Interviewer: The target is a nitrile hydratase beta subunit-like N-terminal domain-containing protein from Alphaproteobacteria: MKPGDEPPFREPWEAHAFAMTVKLHEAGHFTWPEWAAVLSEEIAEAQKRGDPDLGTTYYHHWLRALERMVKEKGLVLPGELA

The starting nanobody, numbered sequentially, is: QVQLVESGGGLVQAGGSLKVSCAASGRTSDILFMAWFRQAPGKEREFVSGIDLTDYTYYADSVKGRFTISRDNTKNTVSLQMDSLKPEDTAVYYCAAARRLLVYRLSESSMDYWGQGTQVTVSS

Predicted structure:
């Protein structure tokens, strides 16, 4: 998934979650291919659980993917953004 | 376990300023969100302000423009600068932390760790 291909934001927090992801990428913490892989895994797992509609649940999966990425990269409070 | 210790509470005149701080220690490596809540007598504990790992800040409408949350990663502390204080800001202020990335529904049930609280009293 590339920036610009995402569904429209329905709630302000969805835009915030997207902006947080862009900020971490611009700071060099991960690449867009790394992000796409983690997001794709989260979406595929959601589809296996019977979530066939990504419209209303898409940014919840985005947030789960972001949690995975930051933990895998060791980006946690405190101390990681010094 | 994680310990959160608040400091800096006290008595202050209306219109004045006060800074409260929260030091985190222990197993802090999975904390993704830190926040301040407050509880006035006879009321439910309510969200005041929060900060996440990207330094995005969150504020309750009642404190926007008057309160500023910040963190100091070299000391594992999160602080709340409270300016233009009003008597209705009188409360016990609690530090809280979560192991989840919270961008919405900033409620007490979402927090995993709590401090003991520090009293802030604003006199008229």
């Amino acid at each position: 998934m590339k920036p610009g291909d995402e569904p429209p934001f329905r709630e302000p927090w969805e835009a915030h979650a997207f902006a947080m992801t862009v900020k971490l990428h611009e700071a060099g913490h991960f690449t867009w291919p790394e992000w796409a892989a983690v997001l794709s895994e989260e979406i595929a797992e959601a589809q296996k659980r019977g979530d066939p509609d990504l419209g209303t649940t898409y940014y919840h999966h985005w947030l789960r993917a972001l949690e995975r990425m930051v933990k895998e990269k060791g980006l946690v409070l405190p101390g990681e953004l010094a | 376990q994680v310990q959160l210790v608040e400091s800096g509470g006290g008595l202050v005149q209306a219109g004045g300023s006060l800074k409260v701080s929260c030091a985190a220690s222990g197993r802090t490596s999975d904390i993704l969100f830190m926040a301040w809540f407050r509880q006035a007598p006879g009321k439910e504990r309510e969200f005041v302000s929060g900060i996440d790992l990207t330094d995005y800040t969150y504020y309750a409408d009642s404190v926007k423009g008057r309160f500023t949350i910040s963190r100091d990663n070299t000391k594992n502390t999160v602080s709340l600068q409270m300016d233009s204080l009003k008597p209705e800001d009188t409360a016990v202020y609690y530090c809280a932390a979560a192991r989840r990335l919270l961008v919405y529904r900033l409620s007490e049930s979402s927090m995993d760790y709590w401090g003991q609280g520090t009293q802030v009293t604003v006199s008229s």

Designer: Nothing here is measured; all structures and effects on binding are model predictions.

Interviewer: How does the nanobody mutant Thr28Pro + Thr54Ile + Ala98Ser fare? Thr28 in CDR1 touches target Pro78, Thr54 in CDR2 meets Met20, Lys23 and Leu24, and Ala98 in CDR3 has no steady partner.

Designer: The calculation favors it, making it the current lead. Ile54 keeps all three neighbors but loses a backbone hydrogen bond to Lys23; Pro28 and Ser98 make no steady contact. Isoleucine may suit that largely greasy helix face, though no replacement is isolated.

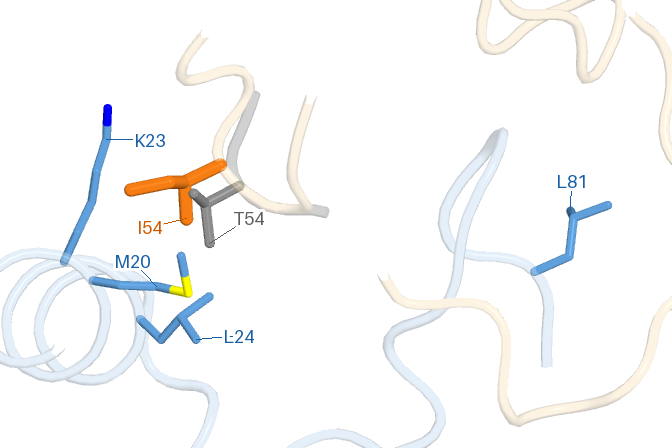
Thr54Ile beside target Met20, Lys23 and Leu24, with the old side chain gray, the new orange and the target blue. The close-ups each come from a single predicted structure, whose polar contacts are dashed; the text follows the consensus of the predictions, so the two can differ.

Interviewer: What about Leu53Trp + Ile54Tyr? In CDR2, Leu53 lies against target Val70, Leu75, Val76 and Leu77, while Ile54 covers Met20, Lys23 and Leu24.

Designer: It is strongly disfavored, with no reliable placement on the target. Two adjacent aromatic rings may be too bulky for these patches.

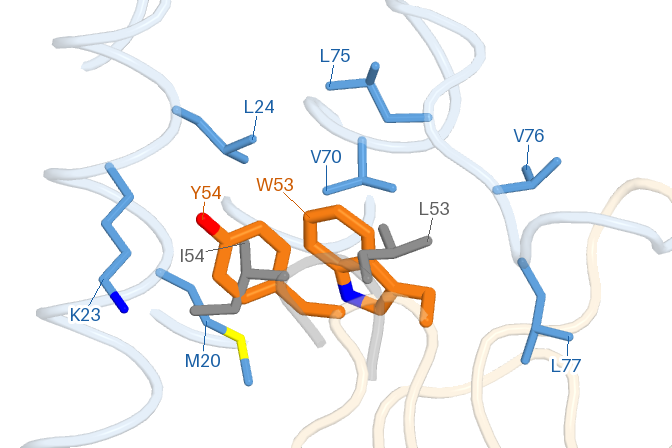
Leu53Trp + Ile54Tyr with target Met20, Leu24, Val70 and Leu75.

Interviewer: And Ser29Thr + Tyr104Val? Ser29 grazes target Lys71 and Val76, and Tyr104 in CDR3 rests on Trp13.

Designer: The calculation is indifferent, so the lead stays. Thr29 remains peripheral and Val104 has no steady contact, suggesting that the tyrosine ring is dispensable in this lead.

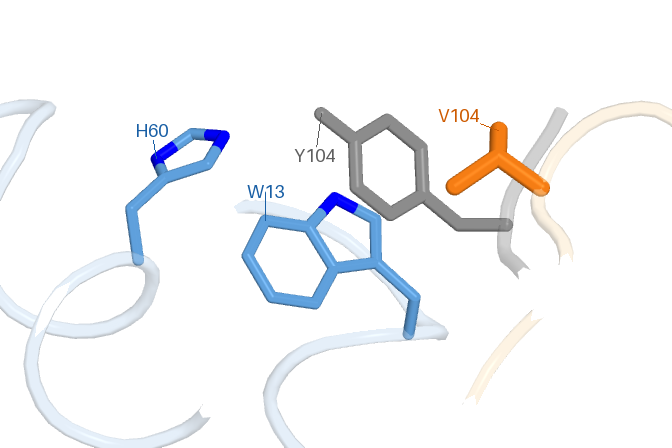
Tyr104Val near target Trp13 and His60.

Interviewer: Next is Leu32Arg + Tyr104Asp. Leu32 in CDR1 contacts target Glu67, Val70, Lys71 and Val76, and Tyr104 contacts Trp13.

Designer: It comes out about level and is not kept. Arg32 touches Val70 and hydrogen-bonds to the Leu75 backbone. Asp104 has no steady partner, and the nanobody's Arg100 loses its salt bridge to target Glu67. The new bond may offset the losses.

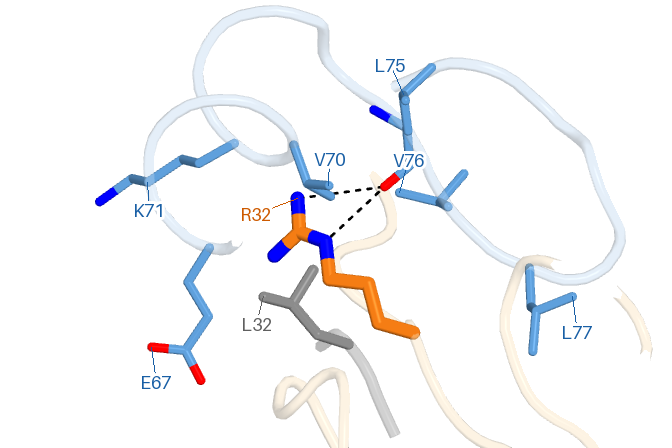
Leu32Arg near target Glu67, Val70 and Leu75.

Interviewer: What happens with Ile54Met + Arg100Leu + Tyr104Ile? Ile54 sits on the target's Met20 patch, Arg100 pairs with Glu67 near the like-charged Arg64, and Tyr104 touches Trp13.

Designer: The calculation heavily disfavors it and finds no dependable arrangement. Losing a charge pair while reshaping two packing residues may be too much, but the blame cannot be divided.

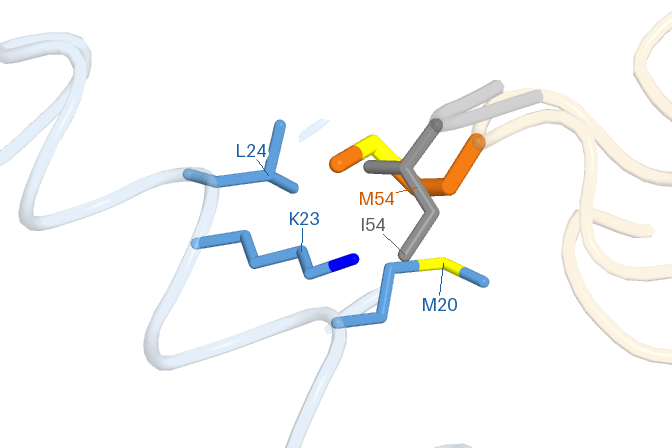
Ile54Met beside target Met20, Lys23 and Leu24.

Interviewer: Consider Tyr56Asp + Leu101His + Tyr104His. Tyr56 in CDR2 touches target His16, and Tyr104 touches Trp13. Leu101 in CDR3 nestles among Met20, Leu63, Leu66 and Glu67, with a backbone hydrogen bond to Glu67.

Designer: This mutant is strongly disfavored, and its position is uncertain. A polar histidine plausibly fits badly in the leucine's mostly hydrophobic site, though the other replacements may contribute.

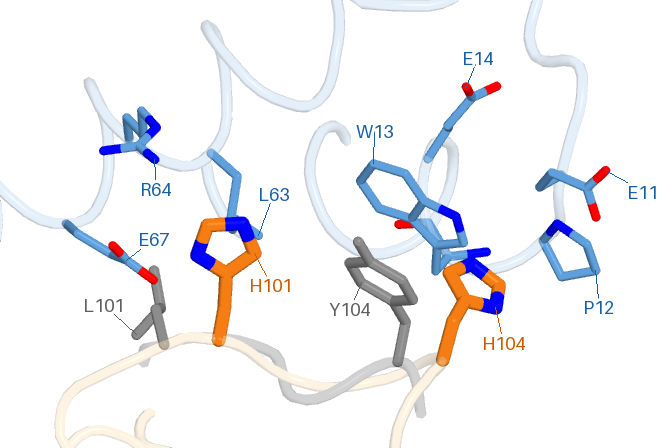
Leu101His + Tyr104His, overlaid on the lead's pose, near target Trp13, Leu63 and Glu67.

Interviewer: How about Asp30Trp + Leu53Phe + Tyr56His? Asp30 skims target Lys71 and Val76, Leu53 contacts Val70 and Leu75 through Leu77, and Tyr56 meets His16.

Designer: The calculation disfavors it. Trp30 gains packing against Lys71 and Val76, but Phe53 keeps only Val70 and Leu75, and His56 merely brushes Lys23. The nanobody shifts, its Leu32 leaving target Val70 and Lys71, perhaps to accommodate the larger rings.

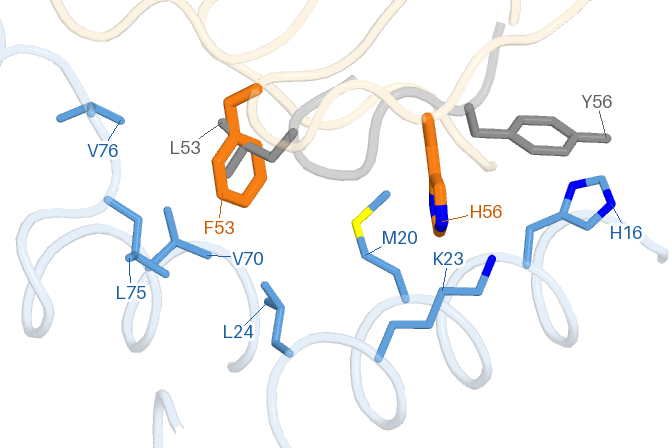
Leu53Phe + Tyr56His near target His16, Lys23, Val70 and Leu75.

Interviewer: And Tyr56Gln + Leu102Trp? Tyr56 leans on target His16, and Leu102 in CDR3 on Ala17 and Leu63.

Designer: The pair is disfavored. Gln56 only grazes His16 and Met20, and Trp102 only grazes Trp13, Leu63 and Glu67. Tryptophan may be too large to settle where leucine does, and glutamine lacks tyrosine's flat ring.

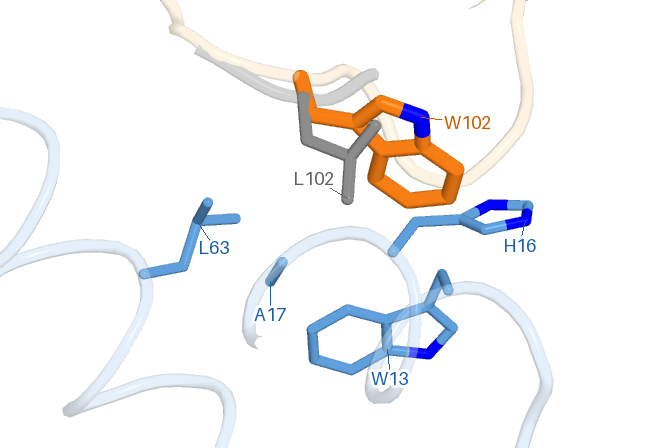
Leu102Trp near target Trp13, Ala17 and Leu63.

Interviewer: What of Asp30Gln + Leu53Val + Arg100Asn? Asp30 lightly touches target Lys71 and Val76, Leu53 spans Val70 and the Leu75 loop, and Arg100 forms the Glu67 salt bridge.

Designer: Neither favored nor disfavored, it leaves the lead unchanged. Gln30 meets Lys71, Val53 retains Leu75 and Val76, and Asn100 hydrogen-bonds to Glu67. A neutral donor may suffice there, since it also avoids repulsion from target Arg64.

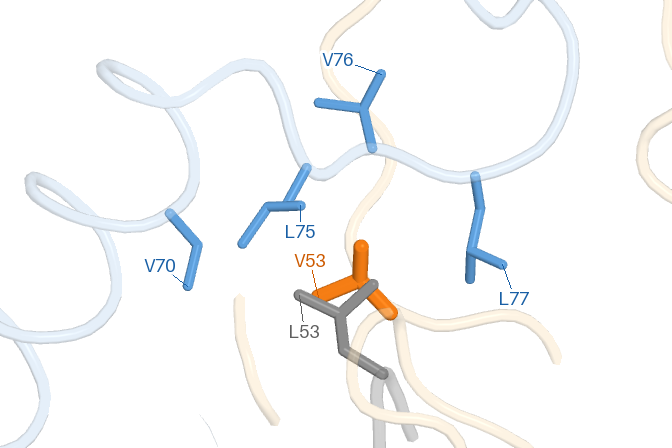
Leu53Val with target Val70, Leu75, Val76 and Leu77.

Interviewer: Take Leu101Thr + Tyr104His. Leu101 fills the site between target Met20, Leu63, Leu66 and Glu67, and Tyr104 lies on Trp13.

Designer: That is disfavored by the calculation. His104 still touches Trp13. Thr101 preserves the backbone bond to Glu67 but no longer reaches Met20 or Leu66. Since this lead tolerates other changes at 104, the shorter, more polar residue at 101 is the likelier cause.

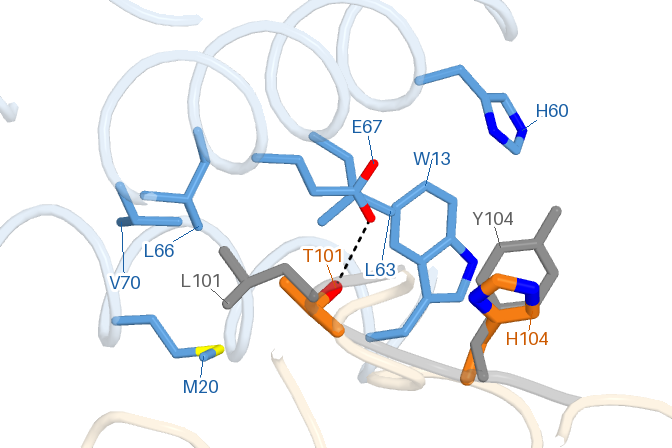
Leu101Thr + Tyr104His with target Trp13, Met20, Leu63, Leu66 and Glu67.

Interviewer: Then Ile31Thr + Val103Leu? Ile31 in CDR1 packs against target Leu77 and shares a backbone hydrogen bond with it. Val103 in CDR3 has no steady partner.

Designer: The calculation favors this mutant, which becomes the current lead. Thr31 keeps that bond and trades the packing for another hydrogen bond to the Leu77 backbone, while Leu103 has no steady contact. A hydroxyl may suit the loop's exposed backbone, though its effect is not isolated.

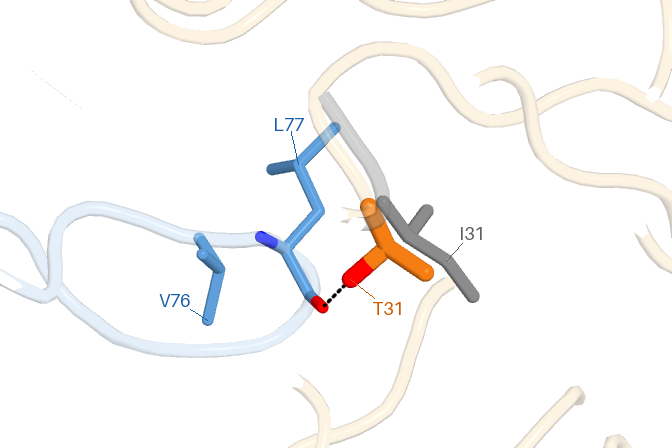
Ile31Thr beside target Val76 and Leu77.

Interviewer: What does Ile54Thr + Tyr56Lys do? Ile54 covers target Met20, Lys23 and Leu24, and Tyr56 touches His16.

Designer: It is sharply disfavored, with no trustworthy binding geometry. The starting nanobody docks with Thr54, so suspicion falls more on Lys56, whose charge may be unwelcome near target Lys23.

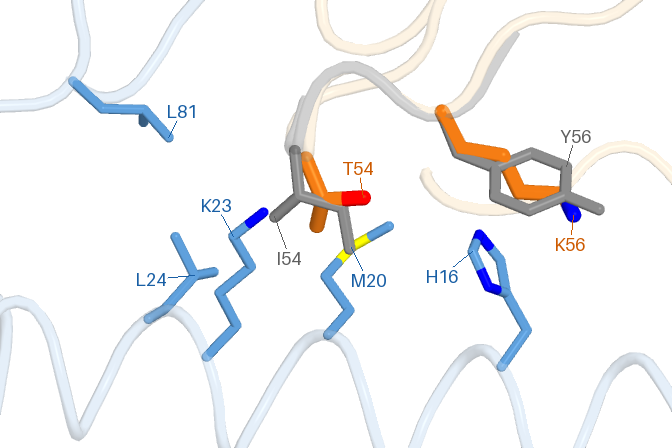
Ile54Thr + Tyr56Lys, overlaid on the lead's pose, near target His16, Met20 and Lys23.

Interviewer: And Leu103Pro + Leu106Phe? Neither of these CDR3 leucines steadily touches the target.

Designer: Favored by the calculation, this becomes the current lead. Pro103 just brushes Trp13, and Phe106 has no steady partner. Elsewhere, nanobody Pro28, Leu53 and Tyr58 gain target Leu77, Leu81 and His16 respectively, while Thr31 loses its backbone-to-backbone bond. Direct contacts don't explain the gain; proline might stiffen the loop usefully.

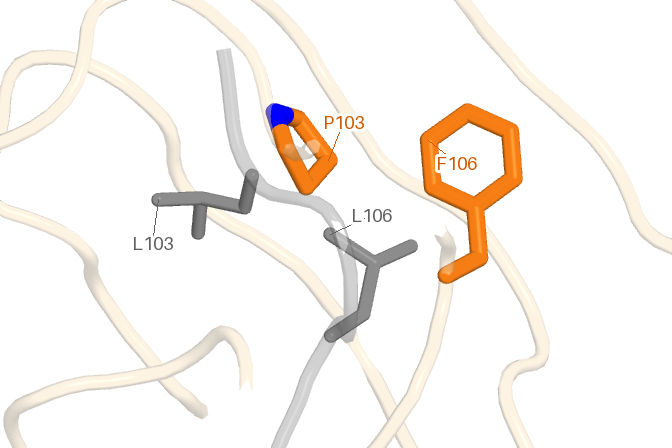
Leu103Pro + Leu106Phe, with no target residue near enough to draw.

Interviewer: How does Pro28Gly + Leu101Gly + Leu102His fare? Pro28 now rests on target Val76 and Leu77, Leu101 occupies its site by Leu63 and Leu66, and Leu102 meets His16, Ala17 and Met20.

Designer: The calculation strongly disfavors it and cannot place it confidently. Glycines remove packing surface and loosen loops, while histidine adds polarity, so CDR3 probably loses its hydrophobic anchor.

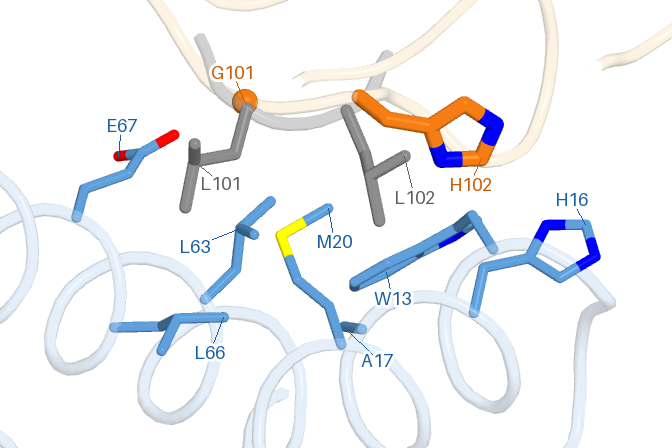
Leu101Gly + Leu102His, overlaid on the lead's pose, near target Ala17, Met20, Leu63 and Leu66.

Interviewer: What about Tyr56Arg + Tyr104Leu? In this lead, Tyr56 only skims target His16, while Tyr104 contacts both Trp13 and His60.

Designer: It is heavily disfavored, without a convincing docked position. Arginine may share lysine's difficulty at 56, and leucine cannot reproduce an aromatic ring's packing at 104. Either could matter.

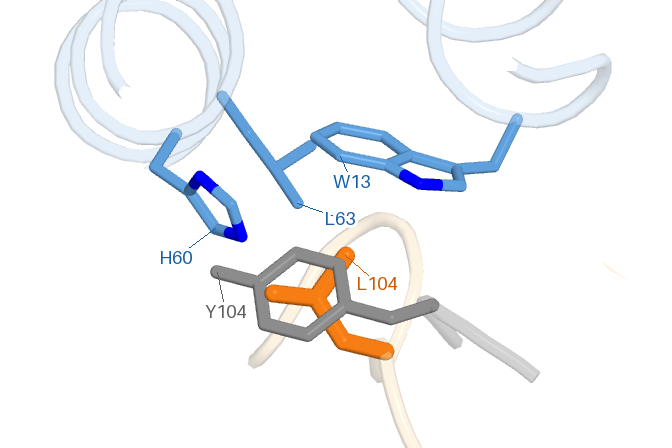
Tyr104Leu near target Trp13, His60 and Leu63.

Interviewer: And Asp52Leu + Tyr104Asp? Asp52 in CDR2 touches target Met20, and Tyr104 lies against Trp13 and His60.

Designer: The calculation disfavors it by a wide margin. Leu52 keeps Met20, Asp104 has no steady contact, and the nanobody shifts, taking its Leu53 off target Val76 and Leu81. An earlier lead tolerates Asp104, so either Leu52 is costly or the tyrosine matters more now.

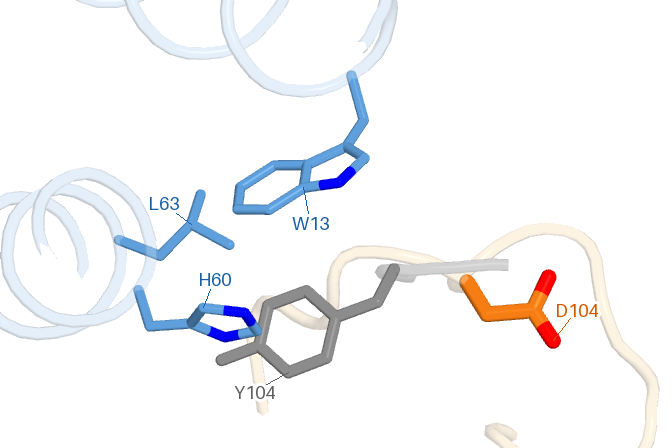
Tyr104Asp near target Trp13, His60 and Leu63.

Interviewer: What comes of Tyr56Ile + Tyr104Trp? Tyr56 grazes target His16, and Tyr104 touches Trp13 and His60.

Designer: This mutant is strongly disfavored. Ile56 still grazes His16, and Trp104 keeps His60 but loses Trp13. The larger ring may fit poorly, although such modest contact changes hardly explain so large a drop.

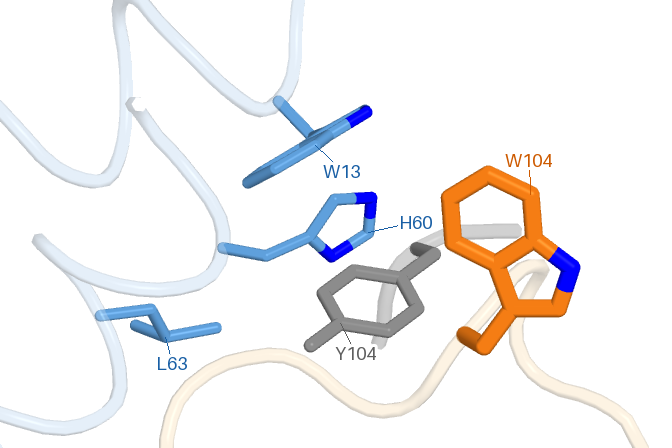
Tyr104Trp near target Trp13, His60 and Leu63.

Interviewer: Which design is best overall?

Designer: The current lead, carrying Thr28Pro + Ile31Thr + Thr54Ile + Ala98Ser + Val103Pro + Leu106Phe. The calculation strongly favors it over the start, with moderate confidence in the interface. Its sequence is: QVQLVESGGGLVQAGGSLKVSCAASGRPSDTLFMAWFRQAPGKEREFVSGIDLIDYTYYADSVKGRFTISRDNTKNTVSLQMDSLKPEDTAVYYCAASRRLLPYRFSESSMDYWGQGTQVTVSS

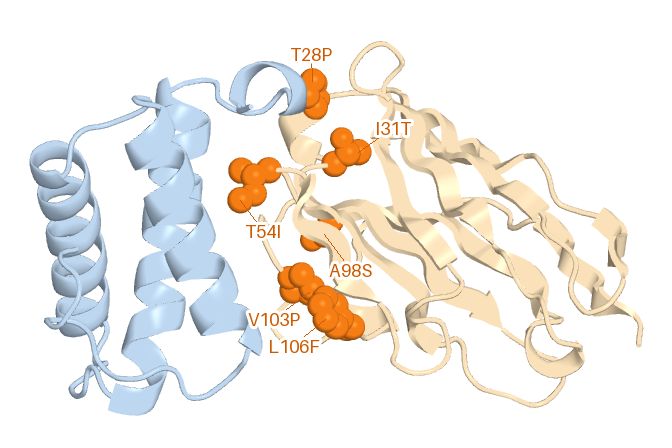
The final complex, with the target pale blue, the nanobody pale orange and side chains differing from the start as orange spheres.

Interviewer: What does this target want from a binder?

Designer: The predictions favor medium-sized hydrophobic side chains at the center: Leu101 against target Met20, Leu63 and Leu66, Leu102 against His16, Ala17 and Met20, and Ile54 against Met20, Lys23 and Leu24. Leu53 and Pro28 cover the target loop around Val76. Polar groups suit the margins, with a hydrogen-bond donor at 100 for target Glu67 and possibly threonine at 31.

They also favor keeping Tyr56, since every mutant replacing it is disfavored, and Tyr104 once it contacts both target Trp13 and His60. They weigh against bulky rings at 53, 54 and 102, small or polar residues at 101, and charges at 56. All these replacements come in combinations, so each single-position preference remains an inference.